The target is phosphoglycerate mutase from Cytophagales.

Target sequence: MGRYLLLFVLIVTGYLNLDARQSGKEKISRELATVQAGTTTVYVVRHAEKDTRNSNDQDPELTDAGRKRALALKAYLEDVKVDAFFSTPYKRNQQTITPLAQGRPIQFYESHAYTLLRDKILAEYKGKTVVVVGHSNTVLPIIEAFGAKKPISEITDSDYDNIFKLTVSPKGKARVEAHKFGAPMAATSRL

Starting nanobody: EVQLLESGGGLVQPGGSLRLSCAASGRDFDYYSMGWFRQAPGKGREFVATIRPVEDETYYGDSVKGRFTISRDNSKNTAYLQMNSLRAEDTAVYYCAARVRYDPTSLPNGDADYWGQGTQVTVSS

Here is the predicted structure of the unmutated complex.
């Protein structure tokens, strides 16, 4: 859902100007207002379904279901301009965002260095949108590191369909929305 | 800067059980991959088990799989090795190890940042 309230305010002031050709100034005003809004958006997601069939595989890849979920992540964020991608160096994490990244760089972060990740994002991507791929036990701590309240109590080993939209105002106030994407986990994850 | 202290070793009969503990001093225990290695007299160091910080994933050496269980308690800065169905060939000095940075092959290959002093386990009738 577009957040163009600031654009509306800037557009109103622009319309009072002596603009005989309005389309270029309107587009520039919209881009400028977006940059000036300064809200940082961080999508936080766990890696997609990992292949657990070989208990000796120390860095498992995605299953077929996991690859479909990576495509679903791309589709979910298709209309979102993503400025950066963060992953731990596990294959499953990189594979989860590879379709969305479309050859763009993936930056690595240390899985439990939550405050370093937060500080890097807020310093280098202020007012921008990033995607962070974590693990079942790191996604919620990452959200908390930005100052938002945990949106759910836990992410279990079988939960792969959560995506969290974290927004941080220019003044540092963080809010989080919990959403679902891709194929649902269904009741089969319960006994 | 980080010190690892093993405890819980001792003498046990074949088929018995023993629980080793590894208490870590210092900061940020939940960052560490924790592991256990062992060295029997006249033998090289053998990988036993590792537990990673992400998702508490565990991996075991083939000789102990199904009999040993590694776990961790981040609130106590402690890793554990539950050893069941012990055999004479499990007799060794057991070392706790820790690695701060993630690398999928580093700790199982013995590339650790910190080592404990070791605790003796003897399986004898």
């Amino acid at each position: 859902m577009g957040r163009y309230l600031l654009l509306f305010v800037l557009i109103v002031t622009g319309y009072l100007n002596l603009d005989a050709r309005q389309s270029g100034k309107e587009k520039i005003s919209r881009e400028l207002a977006t940059v000036q809004a300064g809200t940082t958006t961080v999508y936080v997601v766990r890696h997609a379904e990992k292949d657990t069939r070989n208990s000796n595989d120390q860095d498992p890849e995605l299953t077929d279901a996991g690859r479909k979920r990576a495509l679903a992540l791309k589709a979910y964020l298709e209309d979102v301009k993503v400025d950066a991608f963060f992953s731990t160096p596990y294959k499953r994490n990189q594979q989860t965002i590879t379709p969305l990244a479309q050859g763009r760089p993936i930056q690595f972060y240390e899985s439990h260095a939550y405050t370093l990740l937060r500080d890097k994002i807020l310093a280098e991507y202020k007012g921008k949108t990033v995607v962070v791929v974590g693990h079942s036990n790191t996604v919620l701590p990452i959200i908390e590191a930005f100052g938002a309240k945990k949106p759910i109590s836990e992410i279990t080993d079988s939960d792969y369909d959560n995506i969290f939209k974290l927004t941080v105002s220019p003044k540092g106030k963080a809010r989080v929305e919990a959403h679902k994407f891709g194929a649902p986990m269904a009741a089969t994850s319960r006994l | 800067e980080v010190q690892l202290l093993e405890s819980g070793g001792g003498l046990v009969q074949p088929g018995g059980s023993l629980r080793l503990s590894c208490a870590a001093s210092g900061r940020d225990f939940d960052y560490y991959s924790m592991g256990w290695f062992r060295q029997a007299p006249g033998k090289g160091r053998e990988f036993v088990a590792t537990i990673r910080p992400v998702e508490d994933e565990t991996y075991y050496g083939d000789s102990v799989k199904g009999r040993f269980t590694i776990s961790r308690d981040n609130s106590k800065n402690t890793a554990y090795l539950q050893m069941n169905s012990l055999r004479a060939e499990d007799t060794a000095v057991y070392y706790c190890a820790a690695r701060v940075r993630y690398d999928p092959t580093s700790l199982p290959n013995g590339d650790a940042d910190y080592w404990g002093q070791g605790t003796q386990v003897t399986v004898s009738s």

All structures and binding outcomes here are predictions, with no measurements behind them.

The first variant mutates the sequentially numbered nanobody's arginine 52 to serine, glutamate 55 to histidine, glutamate 57 to glutamine and proline 108 to tyrosine. In the starting design, the initial reference, Glu55 forms salt bridges with target Arg46, Lys50 and Arg92 and hydrogen bonds with target His47, Ser136 and Asn137. Glu57 also pairs with Lys50 and Arg92, while Arg52 and Pro108 touch target Gln58. Predicted binding is far weaker, with no reliable pose. Removing two acids from a positively charged site is a likely cause.

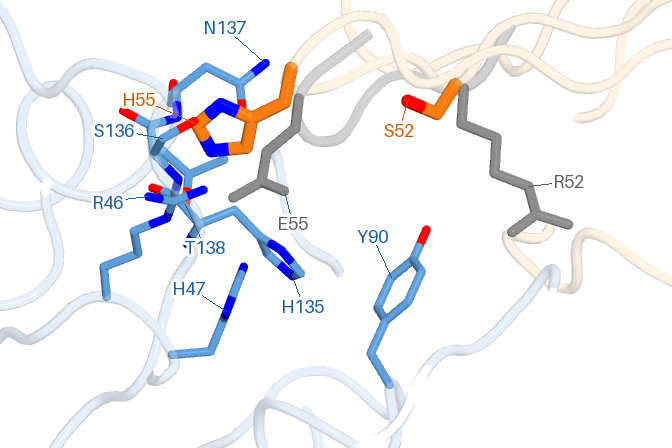
Glutamate 55 to histidine and arginine 52 to serine on the reference pose, with old side chains gray, new ones orange and target residues, including Arg46 and Tyr90, blue. Throughout, dashed lines are the polar contacts of just the one model drawn; a bond that most other predictions lack is treated as absent in the text.

The next variant changes glutamate 55 to proline, tyrosine 59 to phenylalanine, tyrosine 102 to methionine and proline 108 to glycine. Tyr59, like Pro108, rests against target Gln58, and Tyr102 covers target Pro89 and Tyr90. This is a much poorer predicted binder, plausibly because proline offers neither Glu55's charge nor its backbone NH.

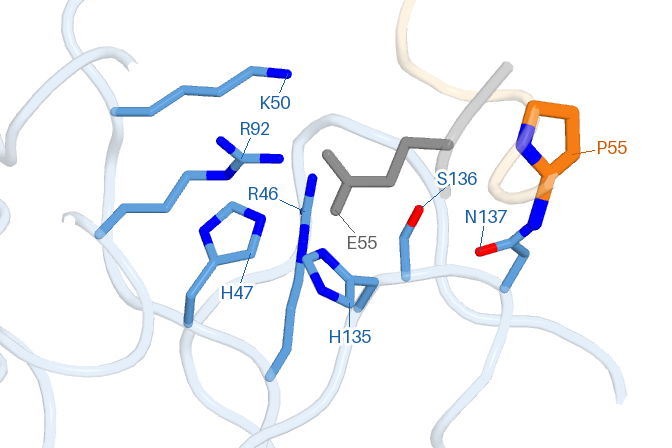
Glutamate 55 to proline, beside target Arg46, Lys50 and Arg92.

Glutamate 55 to serine comes with aspartate 56 to tyrosine and tyrosine 59 to serine. Unlike its salt-bridging neighbor, Asp56 only grazes target Asn137. The variant is expected to be a far weaker binder. Serine is probably too short, as well as uncharged, to replace Glu55.

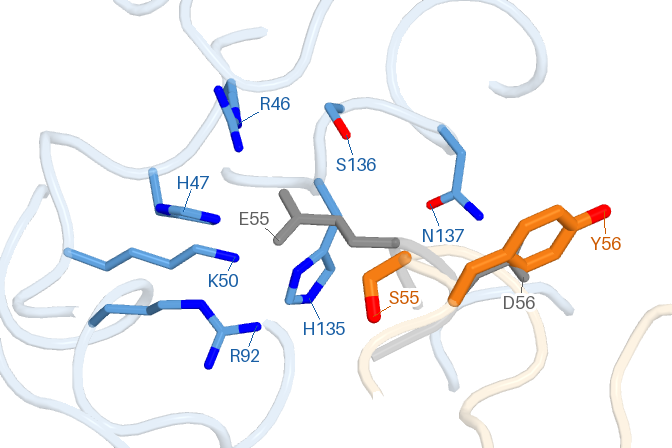
Glutamate 55 to serine and aspartate 56 to tyrosine on the reference pose, near target Arg46 and Asn137.

Another variant combines tyrosine 31 to glutamate, glutamate 57 to glutamine, tyrosine 59 to tryptophan and threonine 105 to alanine. Tyr31 lies against target His112 and Ala113, hydrogen-bonding to the former's backbone, and Thr105 brushes target Gln58. Predicted binding is much weaker even with Glu55 intact, perhaps because Glu57's charge also matters.

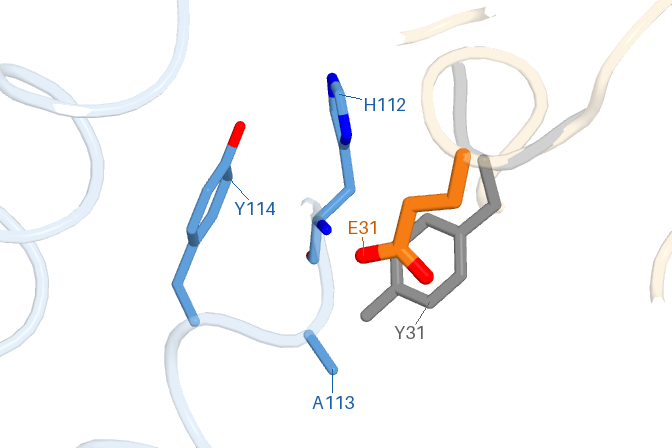
Tyrosine 31 to glutamate on the reference pose, by target His112 and Ala113.

Tyrosine 31 to asparagine and tyrosine 102 to valine replace the rings facing target His112 and Tyr90. Predicted binding is essentially unchanged, and the reference stays. Asn31 still touches His112 and Val102 touches Tyr90, suggesting that both rings and the backbone hydrogen bond are dispensable.

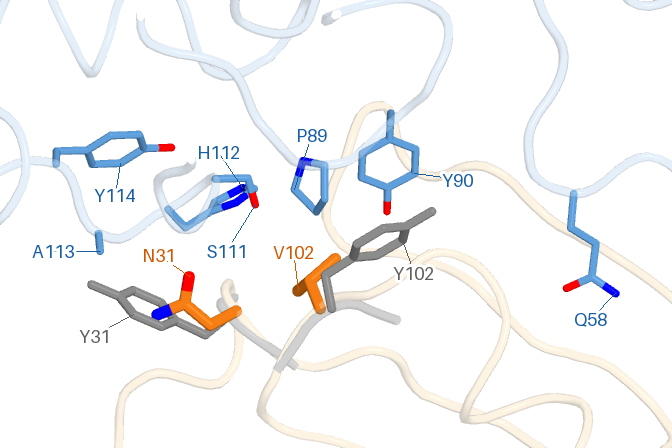
Tyrosine 102 to valine and tyrosine 31 to asparagine, with target Tyr90 and His112.

Tyrosine 31 to histidine and tyrosine 59 to aspartate alter contacts with target His112 and Gln58. The result is a far poorer predicted binder. Since position 31 tolerates asparagine, suspicion falls on trading Tyr59's broad ring for a small acid.

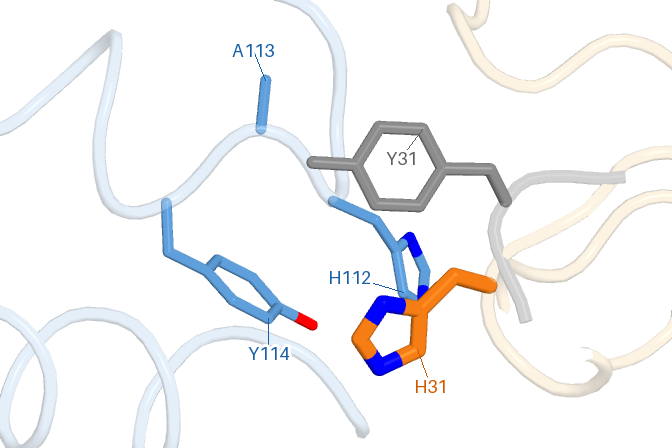
Tyrosine 31 to histidine, near target His112 and Ala113.

Next come aspartate 30 to tyrosine, arginine 52 to phenylalanine, glutamate 57 to aspartate and tyrosine 102 to isoleucine. Asp30 touches target His112, and Arg52 hydrogen-bonds to the backbone of target Gln58. Predicted binding is far weaker. Phenylalanine cannot donate that bond, and the shorter Asp57 may not reach its basic partners.

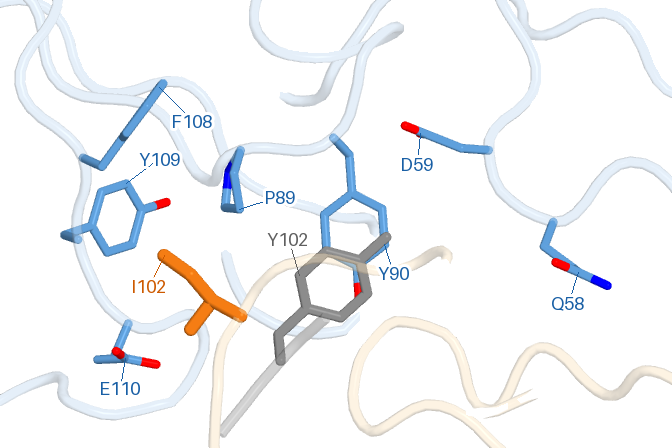
Tyrosine 102 to isoleucine, beside target Pro89 and Tyr90.

Tyrosine 59 to asparagine and proline 104 to arginine change residues lying against target Gln58 and Asp59, respectively. This variant is expected to be a much weaker binder. Lost packing along that target loop may outweigh any attraction between arginine and aspartate.

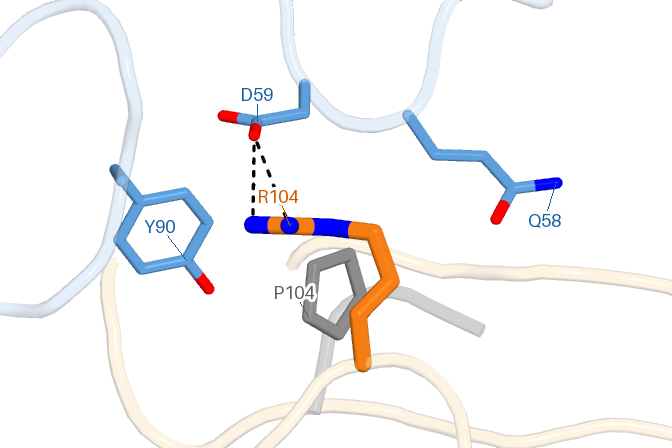
Proline 104 to arginine, with target Gln58, Asp59 and Tyr90.

Tyrosine 31 to threonine joins proline 53 to glutamate, valine 54 to asparagine and glutamate 55 to alanine. Pro53's backbone hydrogen-bonds to target Asn137, and Val54 nestles against target Tyr90 and His135. Predicted binding is much weaker, probably because three consecutive contact residues in CDR2 change at once.

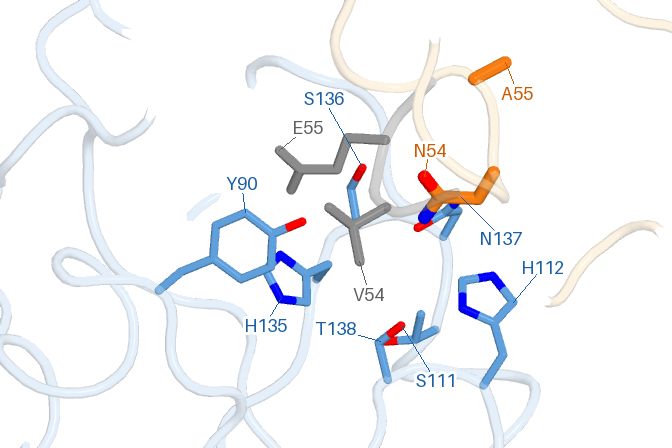
Glutamate 55 to alanine and valine 54 to asparagine on the reference pose, near target Tyr90 and His135.

Glutamate 55 to aspartate, tyrosine 59 to phenylalanine, tyrosine 102 to aspartate and proline 104 to aspartate affect contacts with the target's basic cluster, Gln58, Tyr90 and Asp59. Together they give a far poorer predicted binder. Asp55 may lack reach, or Asp104 may repel target Asp59.

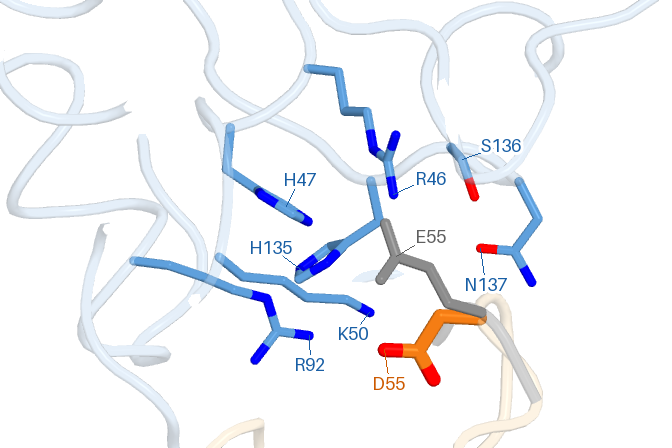
Glutamate 55 to aspartate on the reference pose, facing target Arg46, Lys50 and Arg92.

Proline 53 to phenylalanine and glutamate 55 to leucine replace two residues whose backbones bond to target Asn137. Predicted binding is far weaker. Hydrophobic leucine presumably leaves the charged site unsatisfied.

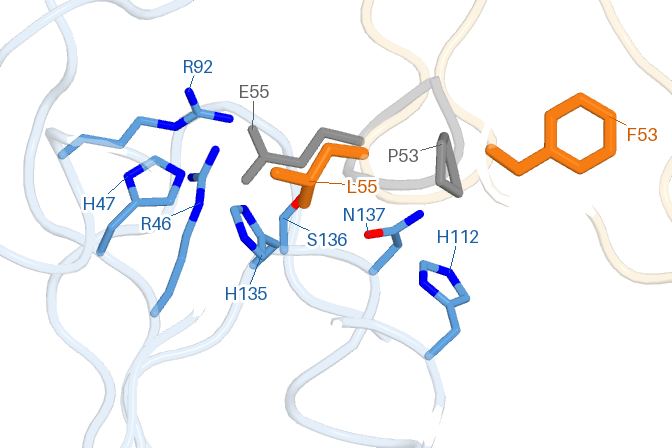
Glutamate 55 to leucine and proline 53 to phenylalanine on the reference pose, near target Arg46 and His112.

Valine 54 to threonine and glutamate 57 to arginine change a neighbor of target Tyr90 and a partner of target Lys50 and Arg92. The variant is a much poorer predicted binder. Charge repulsion is likely, though, as with every weaker variant so far, there is no trustworthy pose to inspect.

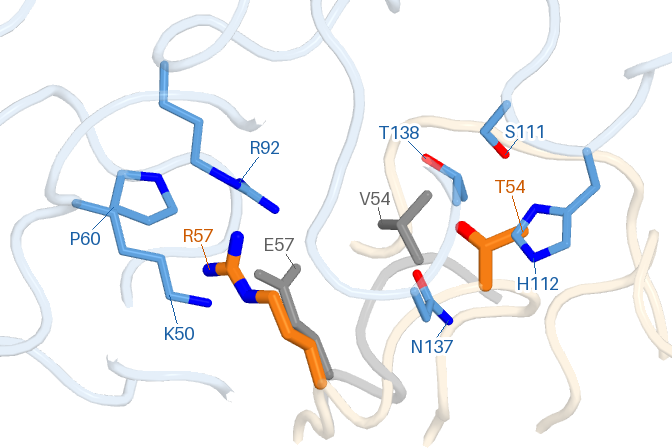
Valine 54 to threonine and glutamate 57 to arginine, with target Lys50 and Arg92.

Tyrosine 31 to arginine and proline 104 to methionine alter residues touching target His112 and Asp59. Predicted binding is stronger, and this variant becomes the reference. Arg31 keeps the tyrosine's contacts, while Met104 adds target Pro89 and Tyr90, which binder Tyr102 relinquishes. Binder Arg52 gains a hydrogen bond to Tyr90, and binder Pro53 meets His112. These contacts may help, but neither mutation can be credited alone.

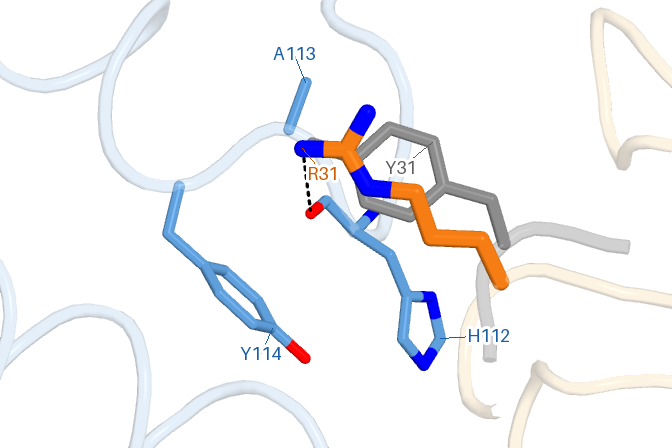
Tyrosine 31 to arginine, beside target His112 and Ala113.

On this reference, a variant changes aspartate 56 to phenylalanine, valine 100 to arginine, tyrosine 102 to phenylalanine and methionine 104 back to proline. Of the old residues, only Met104 makes substantial contact. It is a better predicted binder and becomes the reference. Arg100 and the retained Arg31 both form salt bridges with target Glu110, and Phe102 covers target Pro89 and Tyr90. The new charge pairs plausibly outweigh the hydrogen bonds lost from Arg31 to target His112 and from binder Arg52 to Tyr90.

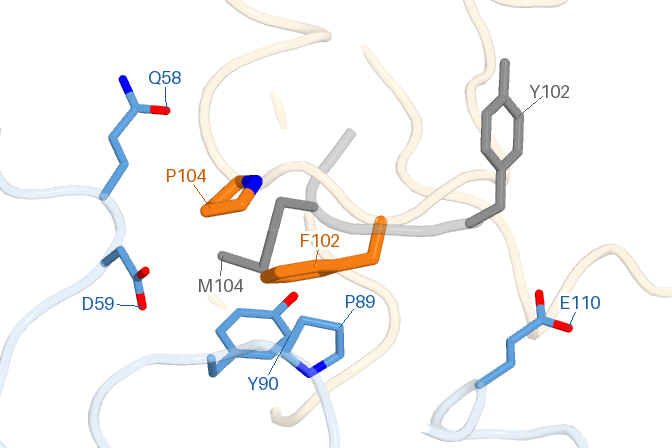
Methionine 104 to proline and tyrosine 102 to phenylalanine, with target Asp59, Pro89 and Tyr90.

Aspartate 30 to glutamate, aspartate 103 to glycine and proline 108 to serine follow. Asp30 touches target His112, Pro108 touches target Gln58, and Asp103 has no consistent partner. This variant is expected to be a stronger binder, and its mutations are kept. Glu30 stays against His112, Gly103 skims target Pro89 and Tyr90, and Ser108 hydrogen-bonds to Gln58. That bond and a more flexible CDR3 may explain the gain, although binder Arg52 now approaches the similarly charged target Arg92.

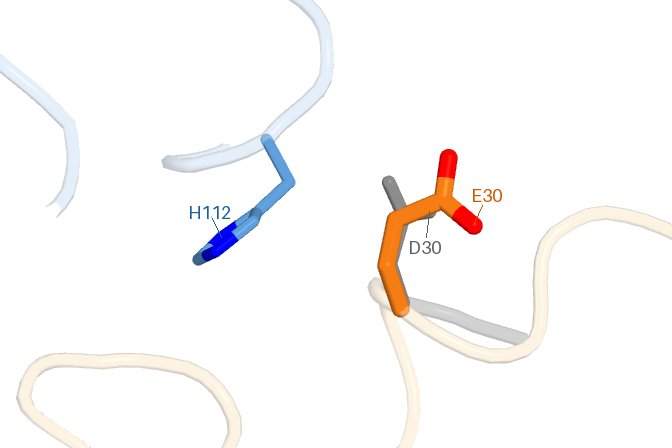
Aspartate 30 to glutamate, beside target His112.

This design is the best overall, and a far better predicted binder than the starting nanobody: EVQLLESGGGLVQPGGSLRLSCAASGRDFERYSMGWFRQAPGKGREFVATIRPVEFETYYGDSVKGRFTISRDNSKNTAYLQMNSLRAEDTAVYYCAARRRFGPTSLSNGDADYWGQGTQVTVSS

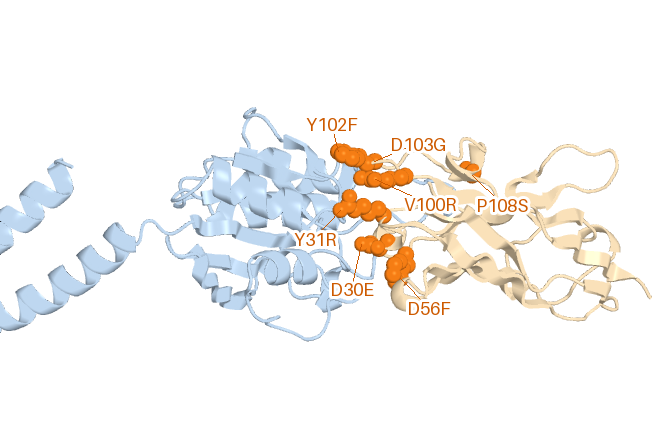
The final complex, with the target pale blue, the binder pale orange and side chains that differ from the start as orange spheres.

The predictions favor glutamates at binder positions 55 and 57, facing the target's Arg46, Lys50 and Arg92 cluster. Every variant that changes either is a far poorer predicted binder, even with aspartate, although other mutations always accompany the change. The same pattern and caveat apply to binder Arg52, Pro53, Val54 and Tyr59, which supply the surrounding hydrogen bonds and packing.

Binder positions 31 and 102 are more forgiving. The favored combination has arginines at 31 and 100, with Arg100 holding the salt bridge to target Glu110 in the best design. It also places Phe102 against target Pro89, nonpolar Pro104 against target Asp59 and Tyr90, and small, polar Ser108 beside target Gln58. The predictions argue against shortening, neutralizing or reversing the two CDR2 glutamates and, more tentatively, against replacing Tyr59 or putting a charge at position 104.